Designing a minibinder against a DUF6314 domain-containing protein from Roseivivax

The binder covers the exposed edge of a target β-strand and the neighbouring sheet surface, a stretch of aliphatic and aromatic side chains bordered by charged ones. All structures and binding changes here are predictions from a computational model, not experimental observations.

Target sequence: MRANPSPRPSAGPPRHLFDFEGCWRFRRKILDRTLGQLSQGQGSVNLVRDGEGLIYDEEITLSLPGQKPITGTRRYLWTAHPRGVEIFFDDGRPFHLMDLSEPQPSDLHDCAPDRYQVIYDLADWPVWGAVWEVRGPRKDYRMDTLFVRAKGSE

Starting binder, 76 residues: MSEEKRVIAKITFEDGTVLENYNDGSILVKELAPERELTTSSIYDLFDLMFISPELEKAKVKLDKKSKKVKKEDEE

Here is the predicted structure of the unmutated complex.
Amino acid sequence: MRANPSPRPSAGPPRHLFDFEGCWRFRRKILDRTLGQLSQGQGSVNLVRDGEGLIYDEEITLSLPGQKPITGTRRYLWTAHPRGVEIFFDDGRPFHLMDLSEPQPSDLHDCAPDRYQVIYDLADWPVWGAVWEVRGPRKDYRMDTLFVRAKGSE
Amino acid sequence: MSEEKRVIAKITFEDGTVLENYNDGSILVKELAPERELTTSSIYDLFDLMFISPELEKAKVKLDKKSKKVKKEDEE
Repeated sequence: MRANPSPRPSAGPPRHLFDFEGCWRFRRKILDRTLGQLSQGQGSVNLVRDGEGLIYDEEITLSLPGQKPITGTRRYLWTAHPRGVEIFFDDGRPFHLMDLSEPQPSDLHDCAPDRYQVIYDLADWPVWGAVWEVRGPRKDYRMDTLFVRAKGSE
Repeated sequence: MSEEKRVIAKITFEDGTVLENYNDGSILVKELAPERELTTSSIYDLFDLMFISPELEKAKVKLDKKSKKVKKEDEE
């Protein structure tokens, strides 16, 4: 049985920081081009209100080639910005901006000699994703993450 | 609010090895399994690859006294 297409045009891509609030599940693929290795993982993110912002709390289980899975956690701070969402490291240093006026927001975090480029894809909301491309003298990898809402998050 | 040191990222291996990254940028090898070898470069690469952590090149790796020595990168 075919489900209806998205029935609400006004419920399209996110317009505001708090459209991200809730629990997300994700799958992640990491291609390390220097080593020619593909790693895969999955996990969850809780985006939980903290004052006027959200705390991004990620848990991941990652499978490296030839190794038992490793687990990890990571925190970022998500804040409102006139153009969408500004993302900070947990210590308050700025990281990047997600411009919600675009269906594929992109940004560059330049930490010379390394460059970190991100492209988000918000067009199939509430399914969304991020692609990071990381290049430097000793780094050459791509990270793809696809997020879906976890059951009961709304 | 508090300026106390707090964990902002953590990696746990099935052999019991635990790496913690703190809000001051430092990384601690909290636990190190006897057979596991780590270098500062491999620690940075793992956090960067796993979480996109562009500021780790400025971090200093600190080894817990109970842990085996982390090999320094031998490049100069």

The binder's first strand pairs with the target's, with I8, K10 and T12 making backbone hydrogen bonds to target R75, T73 and T71. A binder helix carrying D48, L49 and M50 lies on the sheet, and the following loop, F51 to E57, runs past target Y76, F95 and Y116. Substitutions always refer to the binder. Each mutant is built on and compared with the current lead, initially the starting design.

All told, the E57->K mutant is predicted to bind no differently. In the binder loop, E57 forms a salt bridge with target K139 but sits near the like charge of D114. Lysine pairs with D114 instead and hydrogen-bonds to the target's C111 backbone. Trading one salt bridge for another plausibly comes out even, and the lead stays.

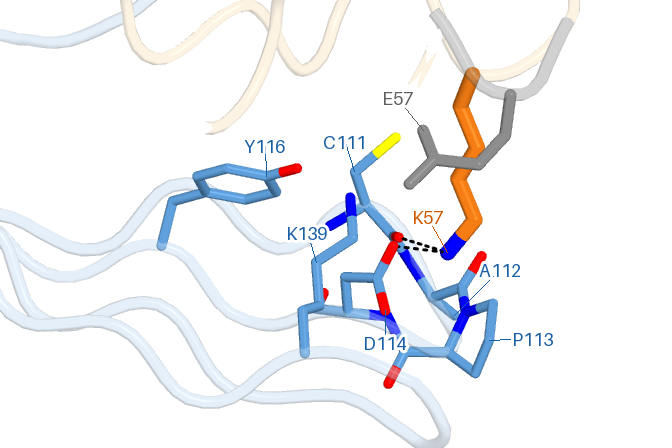
E57->K near target C111, D114 and K139, with the old side chain gray, the new one orange and target residues blue. Dashes in these pictures mark polar contacts in a single prediction; the text counts only contacts that most of the models share.

Our calculations indicate that I11->S + I52->L + P54->L strongly disfavors complex formation. The model finds no reliable binding arrangement. Strand residue I11 only grazes the target, but I52 rests against target Y116, W132, Y141 and M143, and P54 against F89, F95, H109 and Y116. Both leucines are hydrophobic, so the trouble may be shape, though the serine could also contribute.

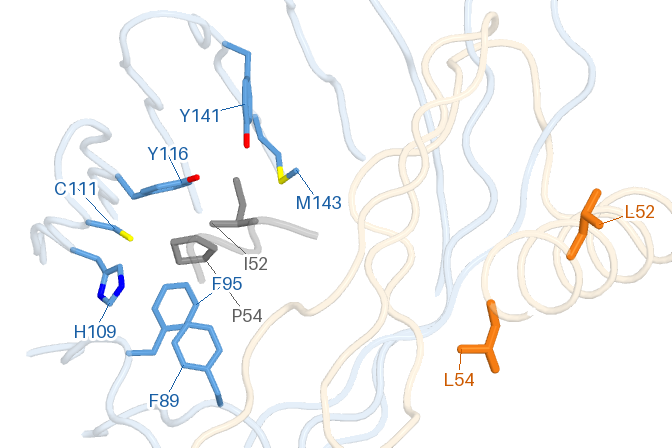
I52->L and P54->L laid onto the earlier design's pose, near target F89, F95, Y116 and M143.

For T12->R + E14->Q + F51->I, the predicted verdict is a loss. R12 keeps the strand hydrogen bond, and Q14 adds one to the target's P69 backbone. F51 lies across target I60, G72, T73 and R74, whereas isoleucine retains only R74 and loses the backbone hydrogen bond to Y76. A flat ring probably covers the surface over a glycine better, though this substitution is not isolated.

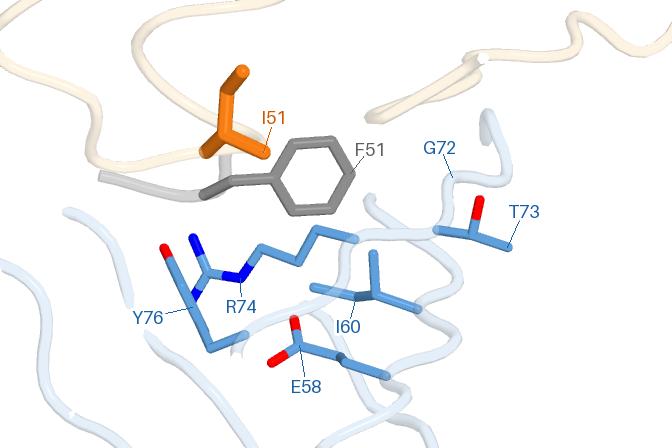
F51->I beside target I60, G72, R74 and Y76.

I11->Y + F13->Y + D48->H + L49->A, compared with the current lead, is predicted to reduce affinity sharply. No dependable complex emerges. Binder D48 normally hydrogen-bonds to target Y116 and Y141 and pairs with K139, while L49 contacts I30 and Y141. Losing that charge and most of the leucine could be costly, as could crowding from the new strand tyrosines near target I70.

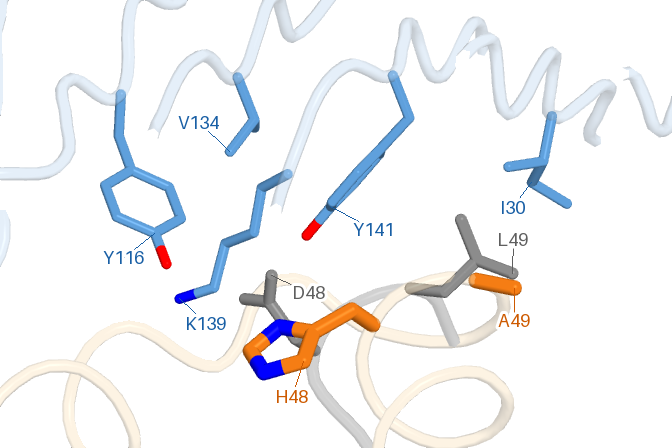
D48->H and L49->A near target I30, Y116, K139 and Y141.

The predicted effect of L49->Q + M50->E + E55->R is much weaker binding. The model cannot place this mutant with confidence. Two hydrophobic helix residues turn polar, including M50, which nestles among target I60, L62, I70 and T71, an unwelcoming place for a carboxylate. The third substitution reverses the charge that pairs with target R93.

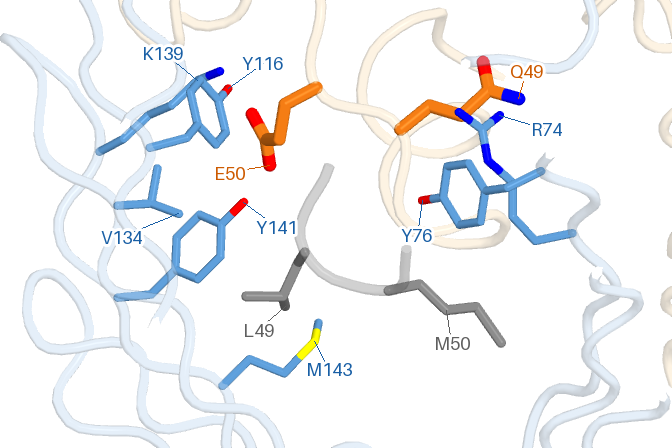
M50->E and L49->Q laid onto the earlier design's pose, with target R74, Y76, Y116 and Y141.

L49->F is evaluated next, and the computed call is neutral. The ring keeps leucine's contacts with target I30 and Y141 and also reaches S39, L62 and L64. Meanwhile, binder N21 loses its hydrogen bond to target R74, and L46 its contact with I70. There is room for an aromatic here, but the lead is unchanged.

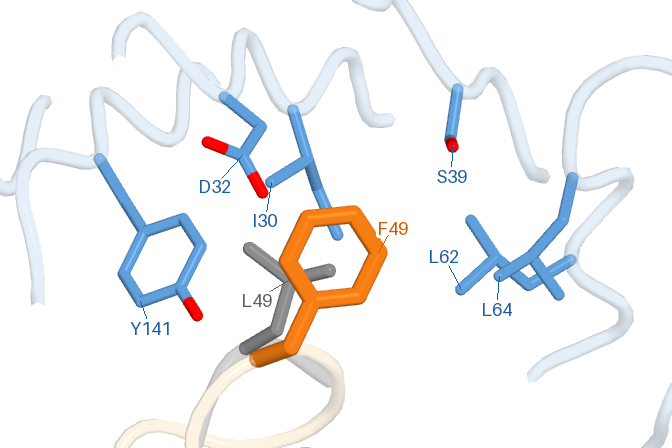
L49->F among target I30, S39, L62, L64 and Y141.

Overall, the I8->Y + L46->M + F51->E + I52->Y mutant is predicted to bind far more weakly. It has no convincing docked structure. Glutamate replaces the ring lying over target G72, and tyrosine may be too large for the space beside W132 and M143. The substitutions at 8 and 46, by target D90 and I70, cannot be judged separately.

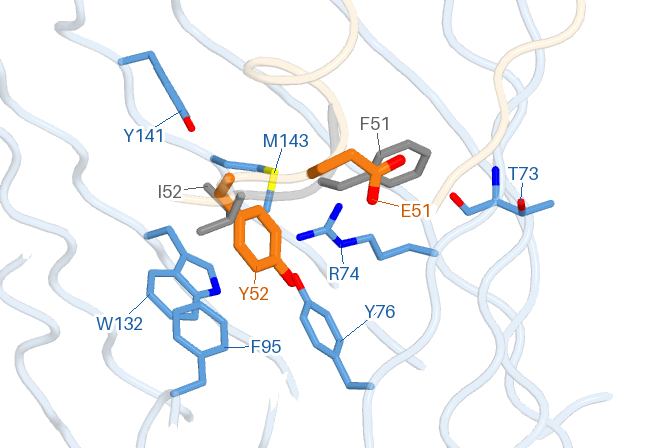
I52->Y and F51->E near target R74, Y76, W132 and M143.

Our calculations suggest that E14->N is neutral toward complex formation. Either side chain at this binder loop position touches target K68, so the negative charge seems dispensable. Elsewhere, binder E55 switches its salt bridge from target R93 to R74. The lead stays.

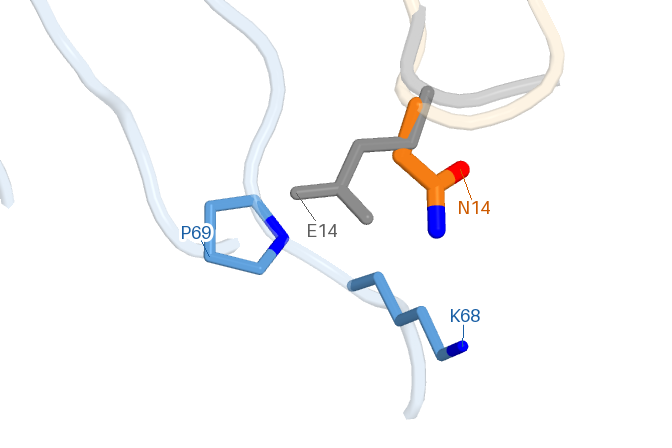
E14->N beside target K68 and P69.

With K10->H + I11->T + D48->Y + I52->V, the modelled verdict is a large loss. Again, no trustworthy pose is found. Tyrosine cannot reproduce D48's salt bridge to target K139, and valine offers less surface to the aromatic pocket around position 52. The two strand substitutions could also disturb the pairing at target T73.

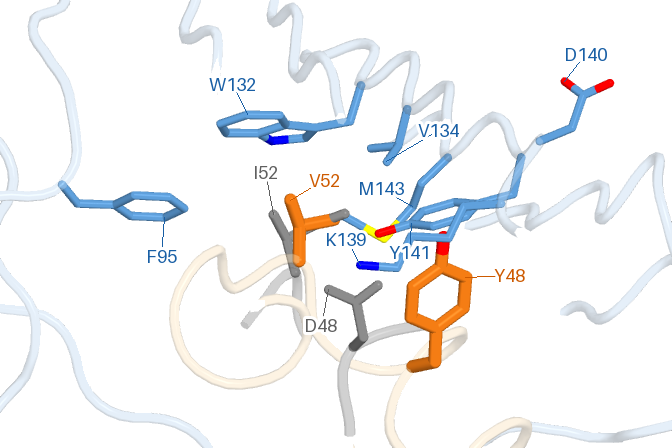
I52->V and D48->Y near target F95, W132, K139 and Y141.

I8->V + G25->K + L49->F, compared with the current lead, is predicted to enhance affinity. V8 keeps the backbone bond to target R75 and the contact with D90. F49 again spreads onto target S39, L62 and L64, while K25, in the binder's third strand, brings a like charge near target R93. Since L49->F alone is predicted to be neutral, the gain seems to need at least one of the others, though their contacts do not show why. All three carry forward in the new lead.

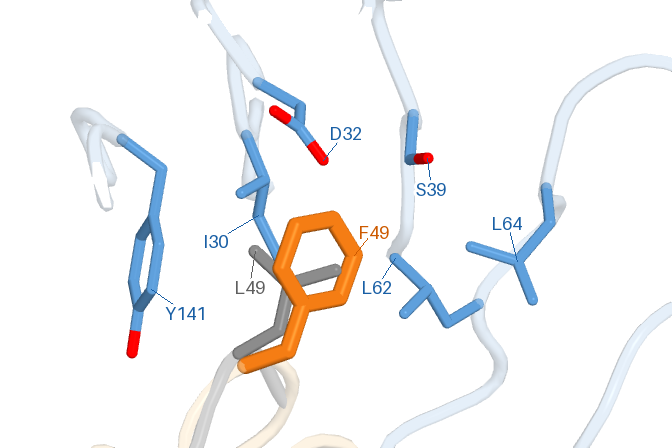
L49->F with target I30, S39, L62, L64 and Y141.

The computed effect of E31->N is stronger binding. Neither residue at this binder loop position makes a lasting target contact. Binder E57 no longer sits near target D114, but that hardly explains the result, since E57->K also removes that repulsion without a predicted gain. This mutant becomes the current lead.

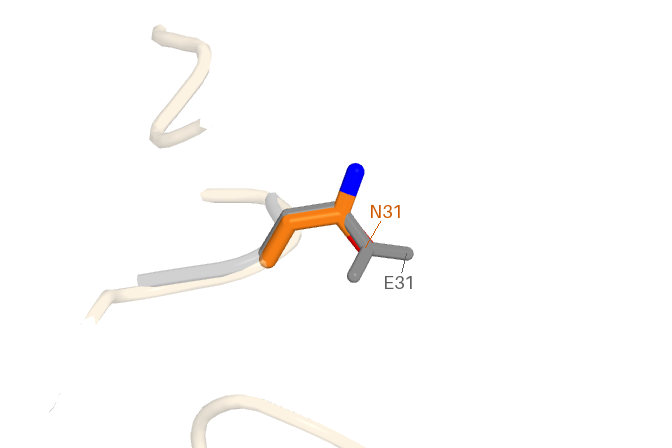
E31->N, with no target residue close enough to draw.

I52->G + V61->N + E76->R gets a strongly unfavorable computed call. Binder positions 61 and 76 lie away from the interface. In this lead, I52 fills the space among target F95, Y116, W132 and M143, which glycine scarcely reaches. The backbone hydrogen bonds from binder 51 and 52 to target Y76 also go. The emptied pocket is the likeliest cause, and new salt bridges to target D91 and R93 do not make up the loss.

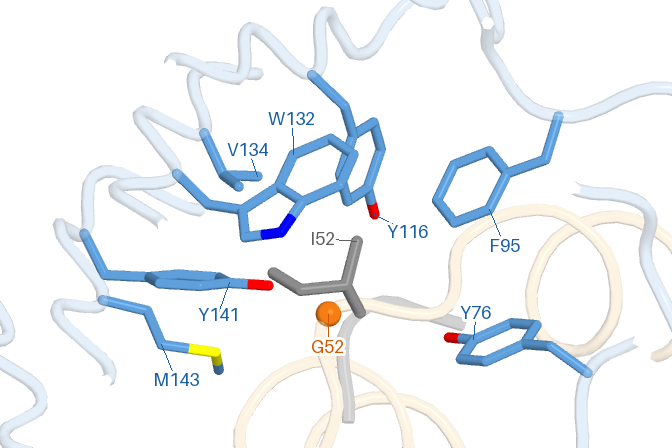
I52->G among target Y76, F95, Y116, W132 and M143.

Taken together, E14->Q + I52->M + S53->D + E55->V gives a mutant predicted to bind more weakly. D53 gains salt bridges to target R74 and R93, while V55 gives up the one to R74. M52 loses target F95 and the Y76 hydrogen bond, and binder M50 and F51 lose some contacts too. The loop probably seats less well, outweighing the new charge pairs and Q14's bond to target P69.

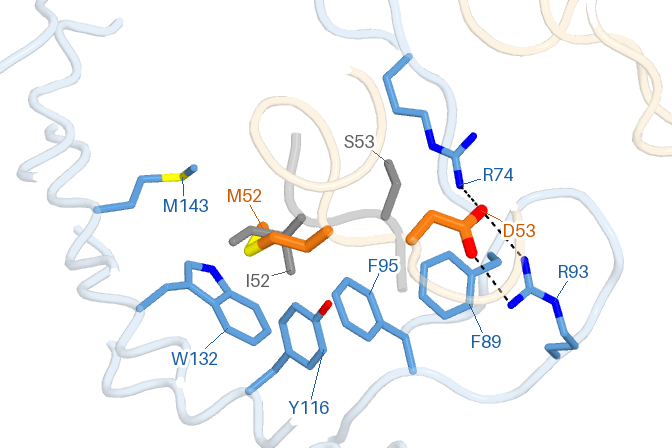
I52->M and S53->D near target R74, R93, F95 and W132.

Our calculations indicate that E57->K, now on the current lead, leaves complex formation about the same. E57 has no persistent partner here. Lysine reaches target C111 and pairs with D114, but also approaches the positive K139, which may cancel the benefit. It is not kept.

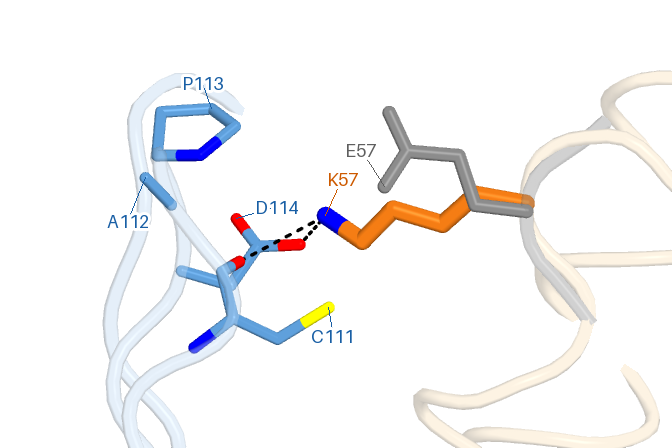
E57->K beside target C111, A112, P113 and D114.

For D45->E + M50->K + S53->D + E55->T, the predicted verdict is a heavy loss. The model settles on no credible complex. The substitutions alter binder D45, which pairs with target R138, and remove E55's charge beside R74. They also put lysine in methionine's hydrophobic site. Both charges tried at 50 thus accompany large losses, although neither is tested alone.

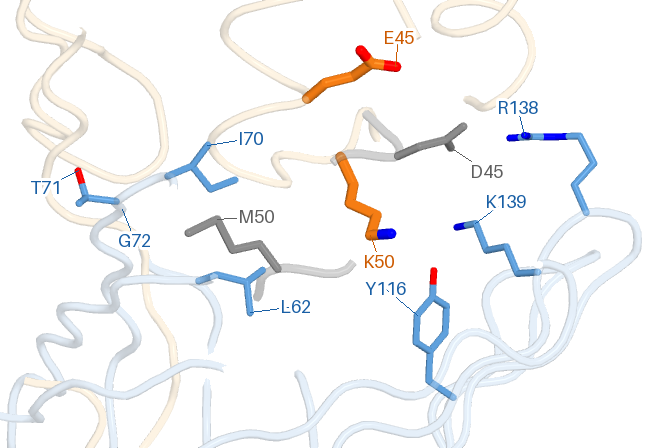
M50->K and D45->E laid onto the earlier design's pose, near target L62, I70, R138 and K139.

T12->V is predicted to preserve the current lead's affinity. This binder strand position holds target T71 through its backbone, and valine, β-branched like threonine, keeps that bond. The hydroxyl appears unnecessary, and the lead stays.

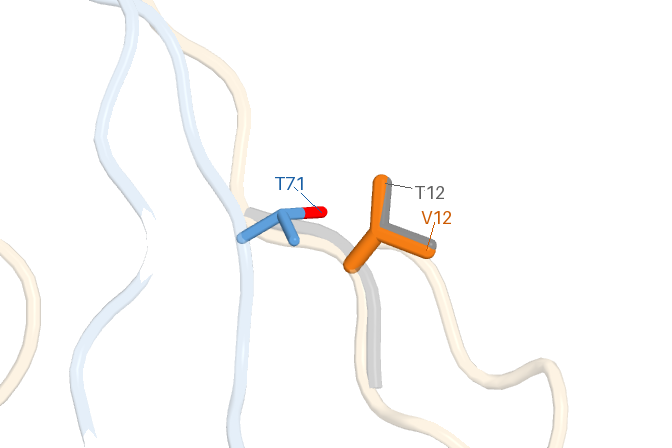
T12->V beside target T71.

The predicted effect of I52->P is weaker binding. Proline still touches target Y116, W132 and M143 but loses F95. Neither it nor binder F51 hydrogen-bonds to target Y76, and binder M50 slips off target I60 and T71. In this setting, the ring seems to shift the surrounding backbone out of position.

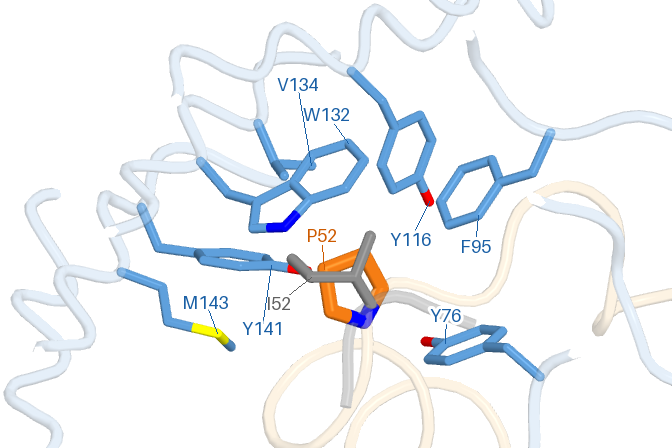
I52->P among target Y76, F95, Y116, W132 and M143.

I11->V receives a neutral call from the model. Both side chains only brush the target strand at I70, T71 and G72, so removing one carbon probably matters little. Binder L46 loses its contact with target I70, and the lead is unchanged.

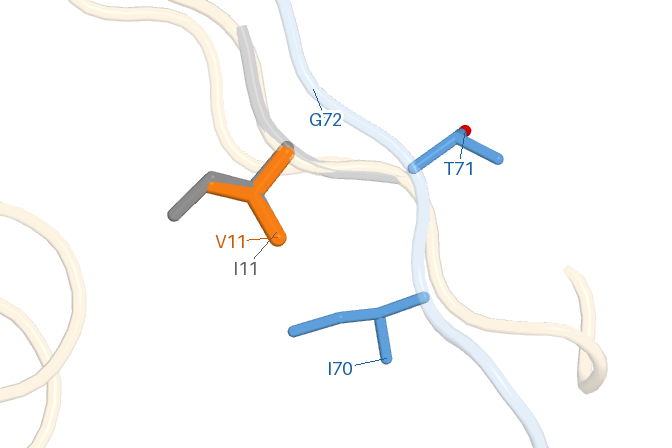
I11->V beside target I70, T71 and G72.

All told, the A33->S + L46->M + I52->P + E57->K mutant is predicted to bind more strongly. This time P52 contacts target F95 as well as Y116, W132 and M143, and makes backbone hydrogen bonds to R74 and Y76. K57 pairs with target D114 and binder D45 gains a salt bridge to K139, although D48 loses its hydrogen bonds to Y141. S33 is off the interface, and M46 only skims target I70. Alone, I52->P is a predicted loss and E57->K is neutral, so the other substitutions may let the proline seat differently. No single one can take the credit, and all four carry forward.

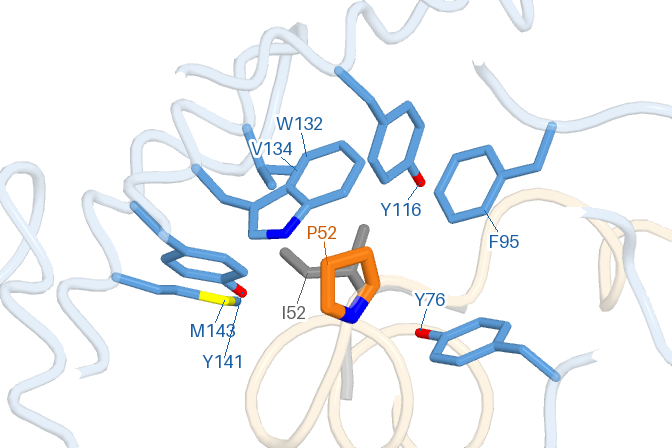
I52->P with target Y76, F95, Y116, W132 and M143.

That mutant is the best design overall, with a confidently modelled interface and predicted binding far better than the start. It carries I8->V + G25->K + E31->N + A33->S + L46->M + L49->F + I52->P + E57->K.

Final sequence: MSEEKRVVAKITFEDGTVLENYNDKSILVKNLSPERELTTSSIYDMFDFMFPSPELKKAKVKLDKKSKKVKKEDEE

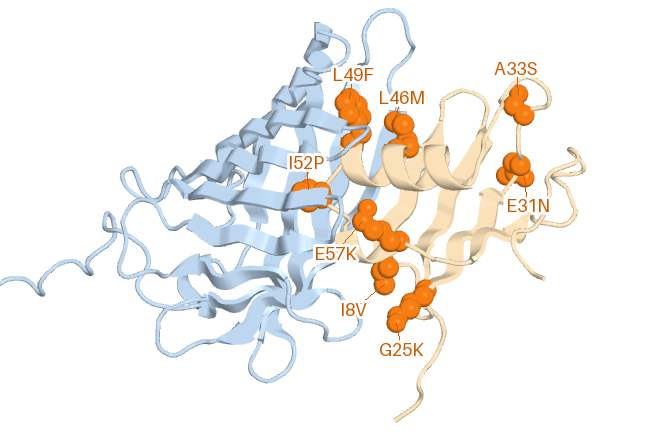
The whole final complex, with the target pale blue, the binder pale orange and side chains that differ from the start as orange spheres.

For this target, the predictions favor a binder strand that pairs with target T71, T73 and R75 through positions 12, 10 and 8, with some side-chain latitude at 11, 12 and 14. Next to it they favor a hydrophobic cluster: leucine or phenylalanine at binder 49 for target I30 and Y141, methionine at 50 for L62 and I70, and a flat aromatic at 51 over G72. Binder 52 should fill the pocket of target F95, Y116, W132 and M143 while keeping a backbone bond to Y76. Isoleucine does this, and proline does so only with supporting substitutions. Proline at binder 54 suits the patch around target F89 and H109.

At the rim, the favored designs keep acidic residues at binder 45 and 48 facing target R138 and K139, and at 55 facing R74 or R93, while 57 accepts either charge. The predictions argue against polar or charged residues at 49 to 51, emptying or overfilling the pocket at 52, and giving up hydrophobic fit for extra salt bridges, though most of that evidence comes from mutants with several substitutions.